User: The target is an Arthrobacter Hpt domain-containing protein: MIDYAIESLPLYSPGTLKDLERELENPEACNAFVQISIGMWDQRFYRLSRAAEDRDERLLMDVILSIESSSRMLGLLQLAALAGVLKTRLKHQDLDGVVGLLPSLEQCGTRSMRELQAAYPA

The starting design is a 65-residue minibinder: GSKYNFKEPLEDVKIIALAIAEKVTPEQVEKFKKAFIKSYEEDLDDEDLQKIADVFDEELEELKK

Co-folded model of the target and the binder:
């Protein structure tokens, strides 16, 4: 079960990407970044699930960091916060606690990408 | 060097660089790279941040060949 405080965060907050759009002055490049990031989600979660199944803690941390950092850049506040919880649990060697959150992370990521895609139509 | 494996973050950089490469000027690449590196600043030290920057530079240089 994810914390009530995390569920109160927006799935998508547009400020970060709006800042990137303004800085780049190139909506095509920003859109390309958003679209590739949406497309990467399923493979990222698959790799995370496989690392957890294999109990490969170094790979698991790699994928968690990748999810957390990309979520921050995209403005996916809820996904970033949930990835942060997994990161903390893994740092405390609570692998069972990480595995227990994978269904919640999958749901959050899928919903987050859906919100992001609505803001940036293909 | 890093206390993390770093394999997945570097692969992400390669994929993203390829996706945007033909849509950006060199000035825009630098702005994008800075934004990308900033997303990792809370978790990584300067050495690891430099590895990410180096992969961006390498991938974009390869595309010019």

How does it sit?

Reply: Two binder helices cover a nonpolar patch around target Phe33, Ile36, Met40 and Met73, while the backbone entering helix 1 hydrogen-bonds to target Asp62. All structures here are computed models, and the binding outcomes are predictions drawn from them, not measurements. Each variant is compared with the best design so far, the reference.

User: Binder Lys23, in helix 1, touches target Glu28, Ala29 and Ala32. Does Lys23His leave binding better or worse?

Reply: Better, as modelled, and it becomes the reference. Histidine keeps a backbone hydrogen bond to target Asn26 and loses Ala32, which leaves the gain unexplained.

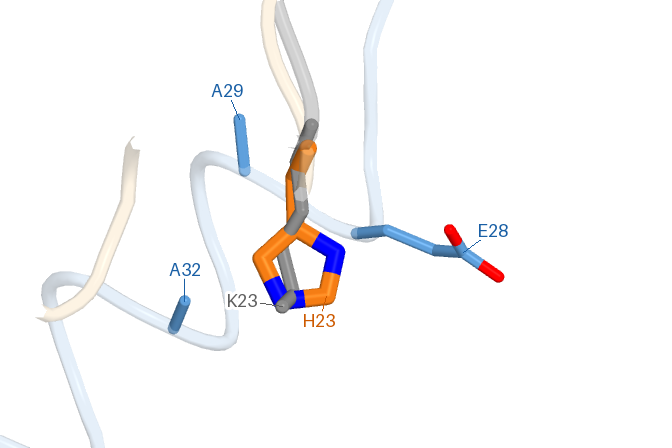
Lys23His, old side chain gray and new orange, with target Glu28, Ala29 and Ala32 in blue. Throughout, dashed lines are the polar contacts of just the one model drawn; the text counts only contacts that most of the models share.

User: Ile20, in helix 1, rests against target Ala32 and Phe33. Should Ile20Gln bind worse?

Reply: Yes, predicted far worse. The binder cannot be placed reliably; a polar amide probably suits this greasy patch poorly.

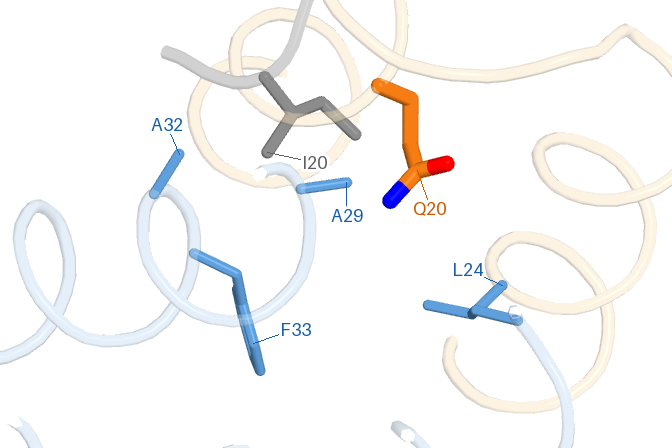
Ile20Gln with target Leu24, Ala29, Ala32 and Phe33.

User: Phe36, in helix 2, touches target Met73; loop residue Asp43 pairs with target Arg72 and Lys87. Is Phe36Val+Asp43His the better binder?

Reply: No, predicted comparable. Valine still reaches Met73, while histidine only grazes the target. Relieving repulsion from target Glu68 may offset the lost salt bridges.

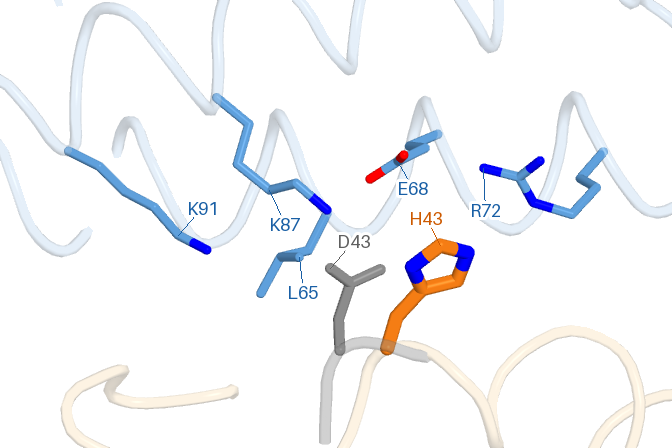
Asp43His with target Glu68, Arg72 and Lys87.

User: Pro9, early in helix 1, contacts target Asp62. Does Pro9Ile favour or disfavour complex formation?

Reply: Formation is predicted to be favoured, and the edit is kept. Isoleucine also reaches target Leu65, plausibly burying more nonpolar surface.

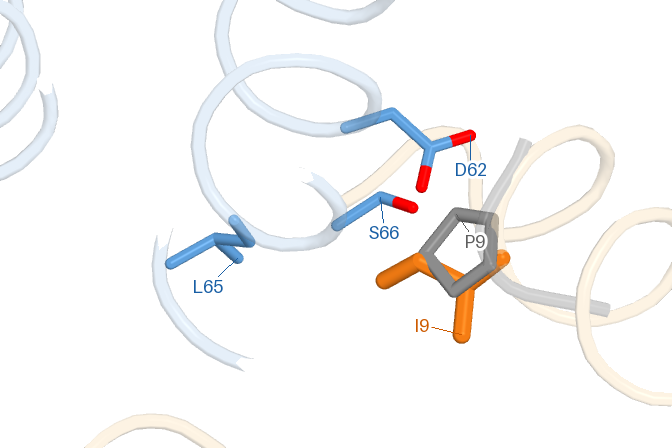
Pro9Ile with target Asp62, Leu65 and Ser66.

User: Glu8, in helix 1, pairs with target Arg47; His23 touches target Glu28 and Ala29. Does Glu8Ala+His23Lys do anything to binding?

Reply: Not really, it is predicted neutral. Alanine gives up the salt bridge and target Leu59, while lysine regains target Ala32. The effects may be small or may cancel.

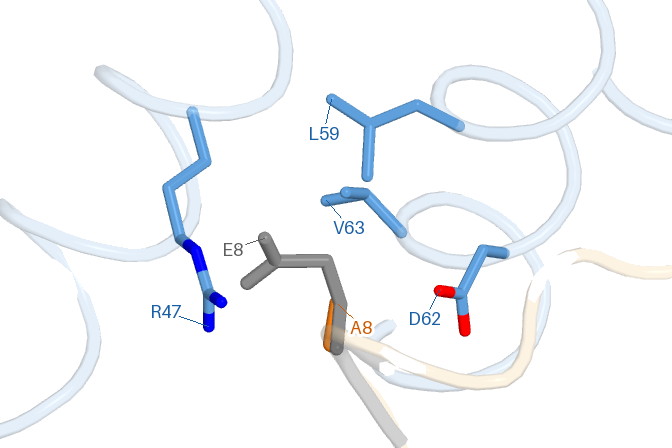
Glu8Ala with target Arg47, Leu59, Asp62 and Val63.

User: Ile15, in helix 1, meets target Ile36 and Met40; Tyr40, in helix 2, covers target Leu65, Ser66 and Ser69. Is Ile15Phe+Tyr40Thr better or worse?

Reply: Far worse, by prediction. Phenylalanine loses Ile36, and threonine scarcely reaches Ser69. Poor fit at either site could be responsible.

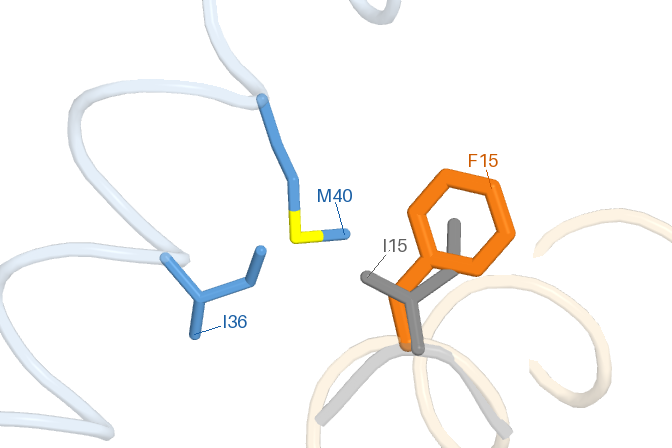
Ile15Phe with target Ile36 and Met40.

User: Loop residue Phe6 has a backbone hydrogen bond to target Asp62, and Glu8 pairs with target Arg47. Should Phe6Leu+Glu8Ala bind worse?

Reply: No, it is expected to bind better, and both edits carry forward. Leucine keeps the bond, and binder Glu11 replaces Glu8 and Asp12 as Arg47's partner, perhaps compensating. Neither edit can be credited alone.

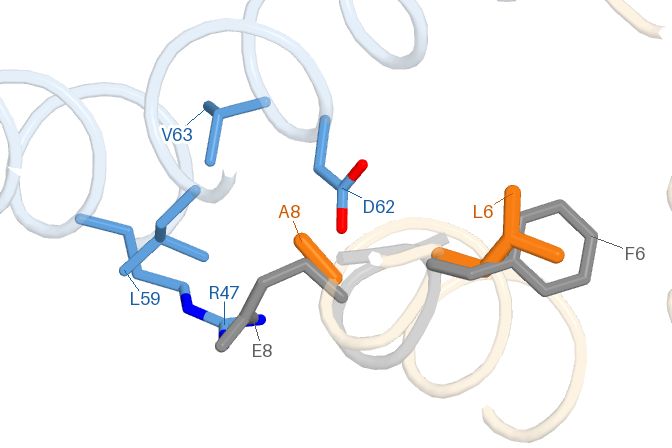
Phe6Leu+Glu8Ala with target Arg47, Leu59, Asp62 and Val63.

User: Ile20 leans on target Phe33. Is Ile20Val the better binder?

Reply: No, predicted comparable. Valine keeps that contact, so a smaller branched hydrocarbon seems sufficient.

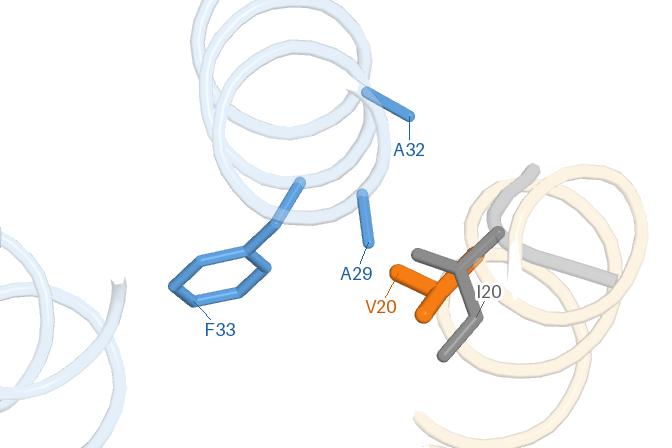
Ile20Val with target Ala29, Ala32 and Phe33.

User: At that same contact with target Phe33, does Ile20Lys favour or disfavour the complex?

Reply: It strongly disfavours it in the model. Lysine finds no stable partner, and binder Ile9, Ile15 and Ile16 each lose a contact. A charge here probably unsettles helix 1's packing.

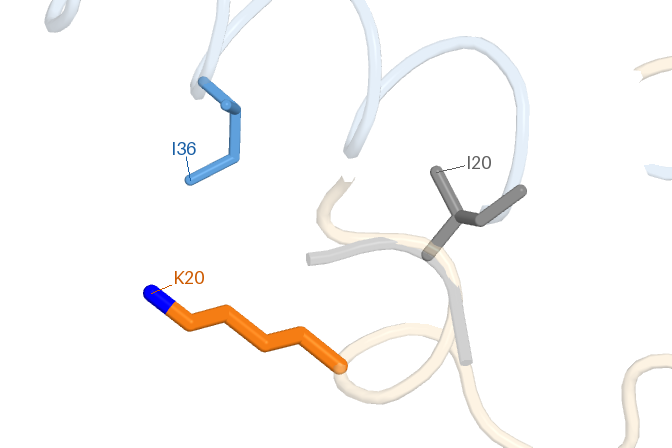
Ile20Lys with target Ile36, the old binder laid onto the new pose.

User: His23 touches target Glu28 and Ala29. Does His23Lys alone do anything?

Reply: Not really, predicted binding is about equal. Lysine adds target Ala32. Histidine's earlier advantage does not show in this background.

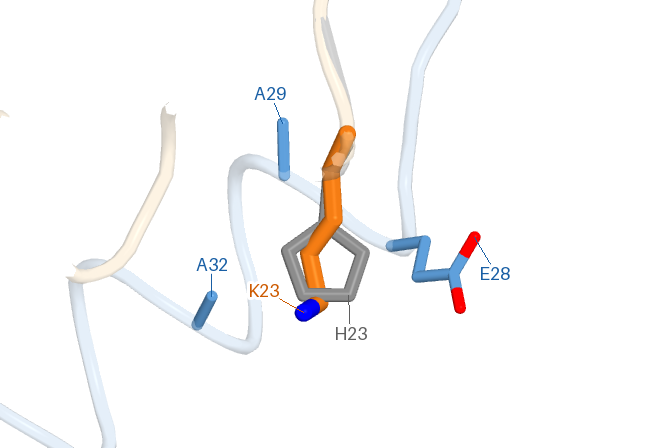
His23Lys with target Glu28, Ala29 and Ala32.

User: Loop residue Tyr4 touches target Met61 and Leu65; Asp12, in helix 1, bonds to target Arg44 and Ser66; Phe36 meets target Met73. Is Tyr4Val+Asp12His+Phe36Gly better or worse?

Reply: Predicted far worse. Valine shifts to target Asp62, histidine trades a salt bridge and hydrogen bond for contact with target Ser69 and Ser70, and glycine hardly reaches Met73. Any of these could contribute.

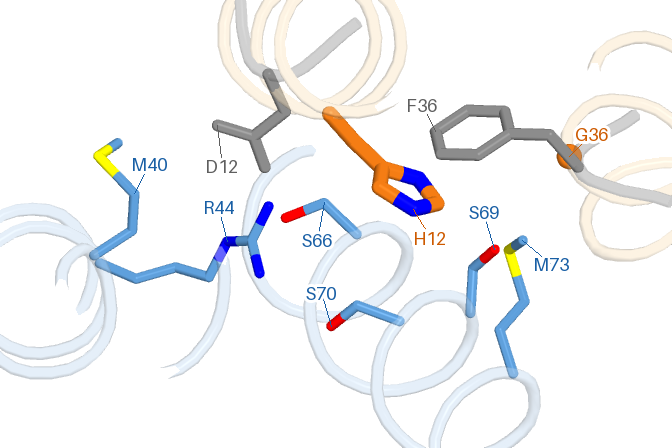
Asp12His+Phe36Gly with target Arg44, Ser66, Ser69, Ser70 and Met73.

User: Should Phe36Met, replacing the ring against target Met73, bind worse?

Reply: No, it is expected to match the reference. Methionine keeps the contact, suggesting an aromatic ring is unnecessary.

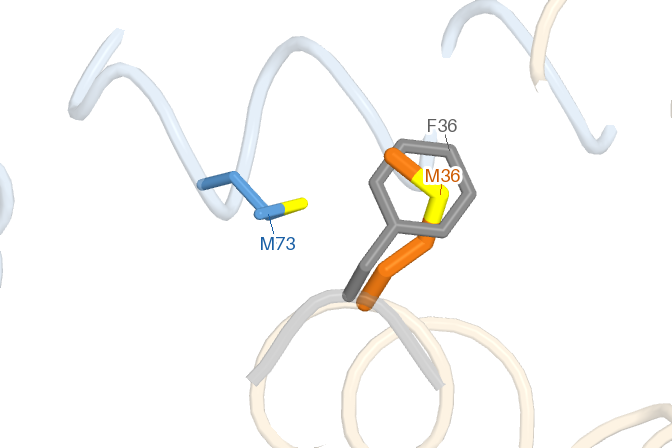
Phe36Met with target Met73.

User: Glu11, in helix 1, forms a salt bridge with target Arg47. Is Glu11Lys the better binder?

Reply: No, predicted comparable. Lysine puts like charges together, but binder Asp12 picks up Arg47, which may compensate.

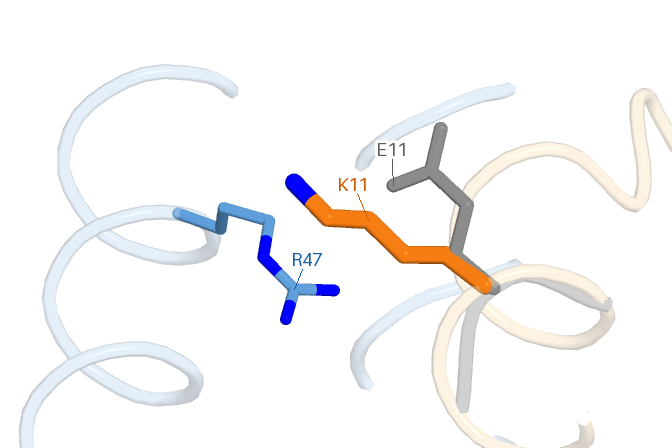
Glu11Lys with target Arg47.

User: His23 touches target Glu28 and Ala29, loop residue Val24 grazes target Asn26 and Ala29, and Phe36 meets target Met73. Does His23Lys+Val24Ala+Phe36Met favour or disfavour the complex?

Reply: It is predicted to favour it, and becomes the reference. All three keep their partners, so contacts offer little explanation. His23Lys and Phe36Met each look neutral alone, suggesting Val24Ala or a combined effect.

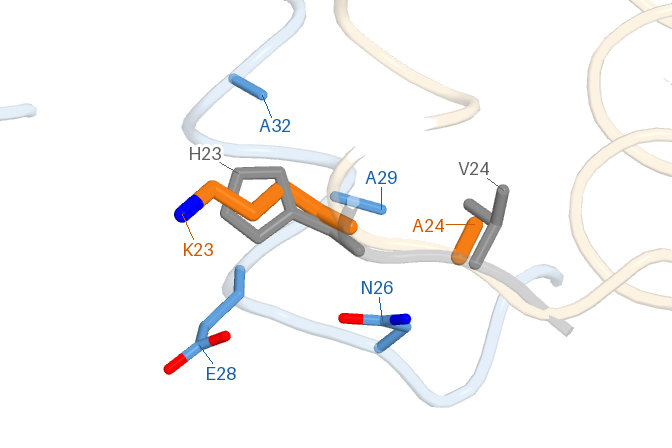
His23Lys+Val24Ala with target Asn26, Glu28, Ala29 and Ala32.

User: Lys7, in helix 1, lies near target Arg47; Gln28, in helix 2, hydrogen-bonds to target Leu24, Glu25 and Asn26; Met36 meets target Met73. Does Lys7Trp+Gln28Met+Met36Ile do anything?

Reply: Yes, it greatly weakens predicted binding. Tryptophan lies against target Arg47 and Leu59, and isoleucine keeps Met73. Binder Met28 touches Leu24 and Asn26 without the amide's hydrogen bonds, a plausible cause that is not isolated.

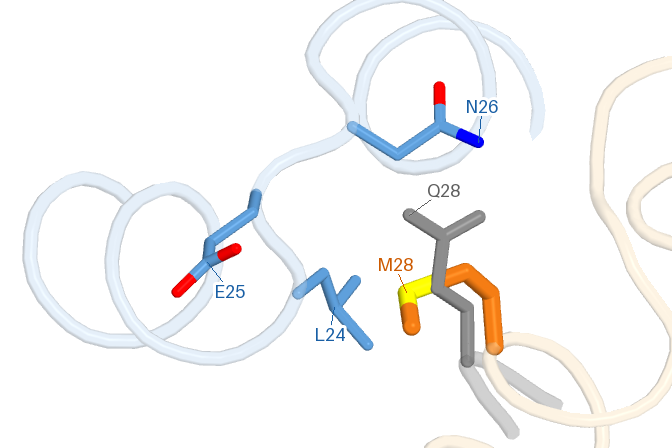
Gln28Met with target Leu24, Glu25 and Asn26.

User: Tyr40 covers target Leu65, Ser66 and Ser69. Is Tyr40Phe better or worse?

Reply: Neither; modelled binding looks about equal. The ring keeps those contacts, so the hydroxyl appears dispensable.

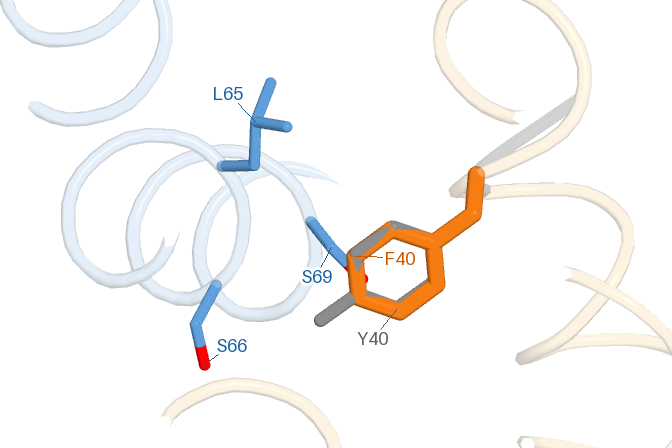
Tyr40Phe with target Leu65, Ser66 and Ser69.

User: Ile20 contacts target Phe33, and Lys23 touches target Glu28 and Ala29. Should Ile20Pro+Lys23Leu bind worse?

Reply: Yes, predicted worse than the reference. Leucine preserves lysine's contacts, but proline makes no lasting contact and may distort the helix, making it the likelier cause.

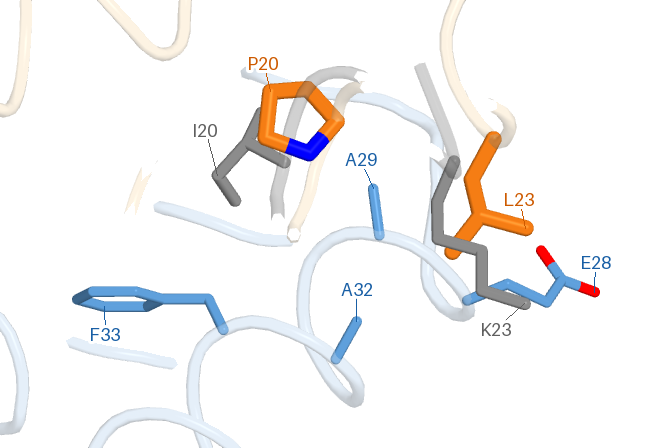
Ile20Pro+Lys23Leu with target Glu28, Ala29, Ala32 and Phe33.

User: Ile15 meets target Ile36 and Met40; Ser39, in helix 2, hydrogen-bonds to target Ser69. Is Ile15Leu+Ser39Gln the better binder?

Reply: No, predicted comparable. Leucine loses Ile36, while glutamine bonds to target Arg72 instead of Ser69, possibly an even trade.

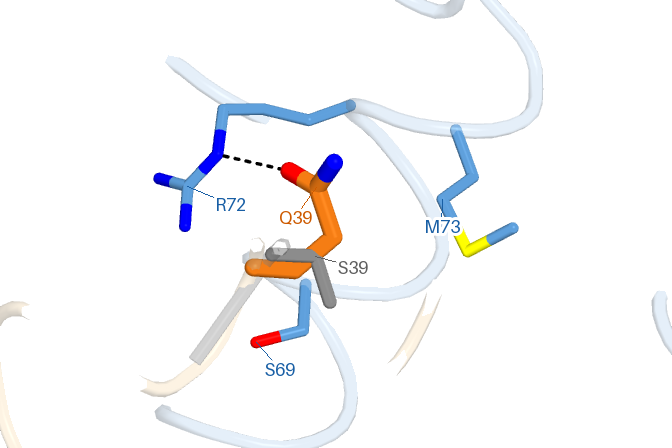
Ser39Gln with target Ser69, Arg72 and Met73.

User: Glu11 pairs with target Arg47, Ile20 touches target Phe33, and Ser39 bonds to target Ser69. Does Glu11Arg+Ile20Val+Ser39Thr favour or disfavour the complex?

Reply: Neither, by prediction. Valine and threonine preserve their contacts, and binder Asp12 pairs with Arg47, perhaps offsetting repulsion from the new arginine.

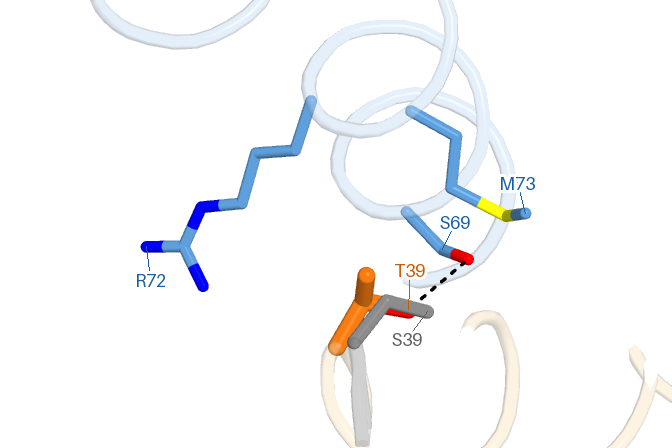
Ser39Thr with target Ser69, Arg72 and Met73.

User: Which design ranks best overall?

Reply: The one carrying Phe6Leu+Glu8Ala+Pro9Ile+Val24Ala+Phe36Met: GSKYNLKAILEDVKIIALAIAEKATPEQVEKFKKAMIKSYEEDLDDEDLQKIADVFDEELEELKK

It is predicted to bind far better than the start, with a confidently modelled interface.

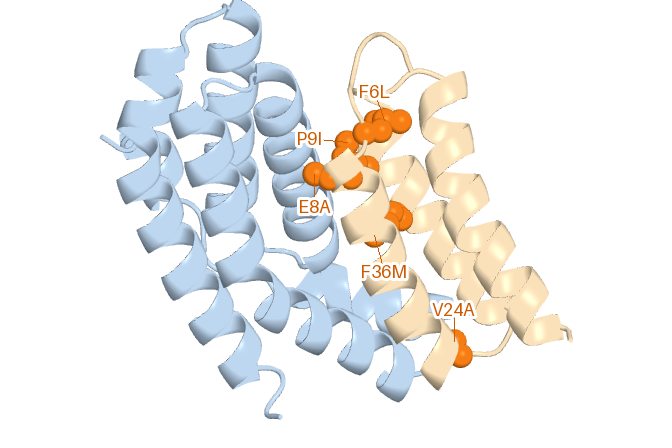
The final complex, target pale blue and binder pale orange, with side chains that differ from the start as orange spheres.

User: What does this target want from a binder?

Reply: The predictions favour nonpolar packing: isoleucine at binder position 9 against target Leu65, isoleucine or valine at 20 against target Phe33, methionine or phenylalanine at 36 against target Met73, and an aromatic ring at 40. Binder Ile15, Ile16 and Phe32 complete that surface. Leu6, Ala8 and Ala24 are favoured in the binder too, though only as parts of combinations.

Around this core, the models support keeping binder Asp12 against target Arg44 and binder Gln28 against the target loop at Asn26, again on evidence from combined edits. Binder position 11 tolerates either charge, 23 takes lysine or histidine, and 39 accepts several polar side chains.

Above all, the predictions argue against glutamine or lysine at binder position 20. Less certainly, they disfavour proline there, phenylalanine at 15, glycine at 36 and threonine at 40.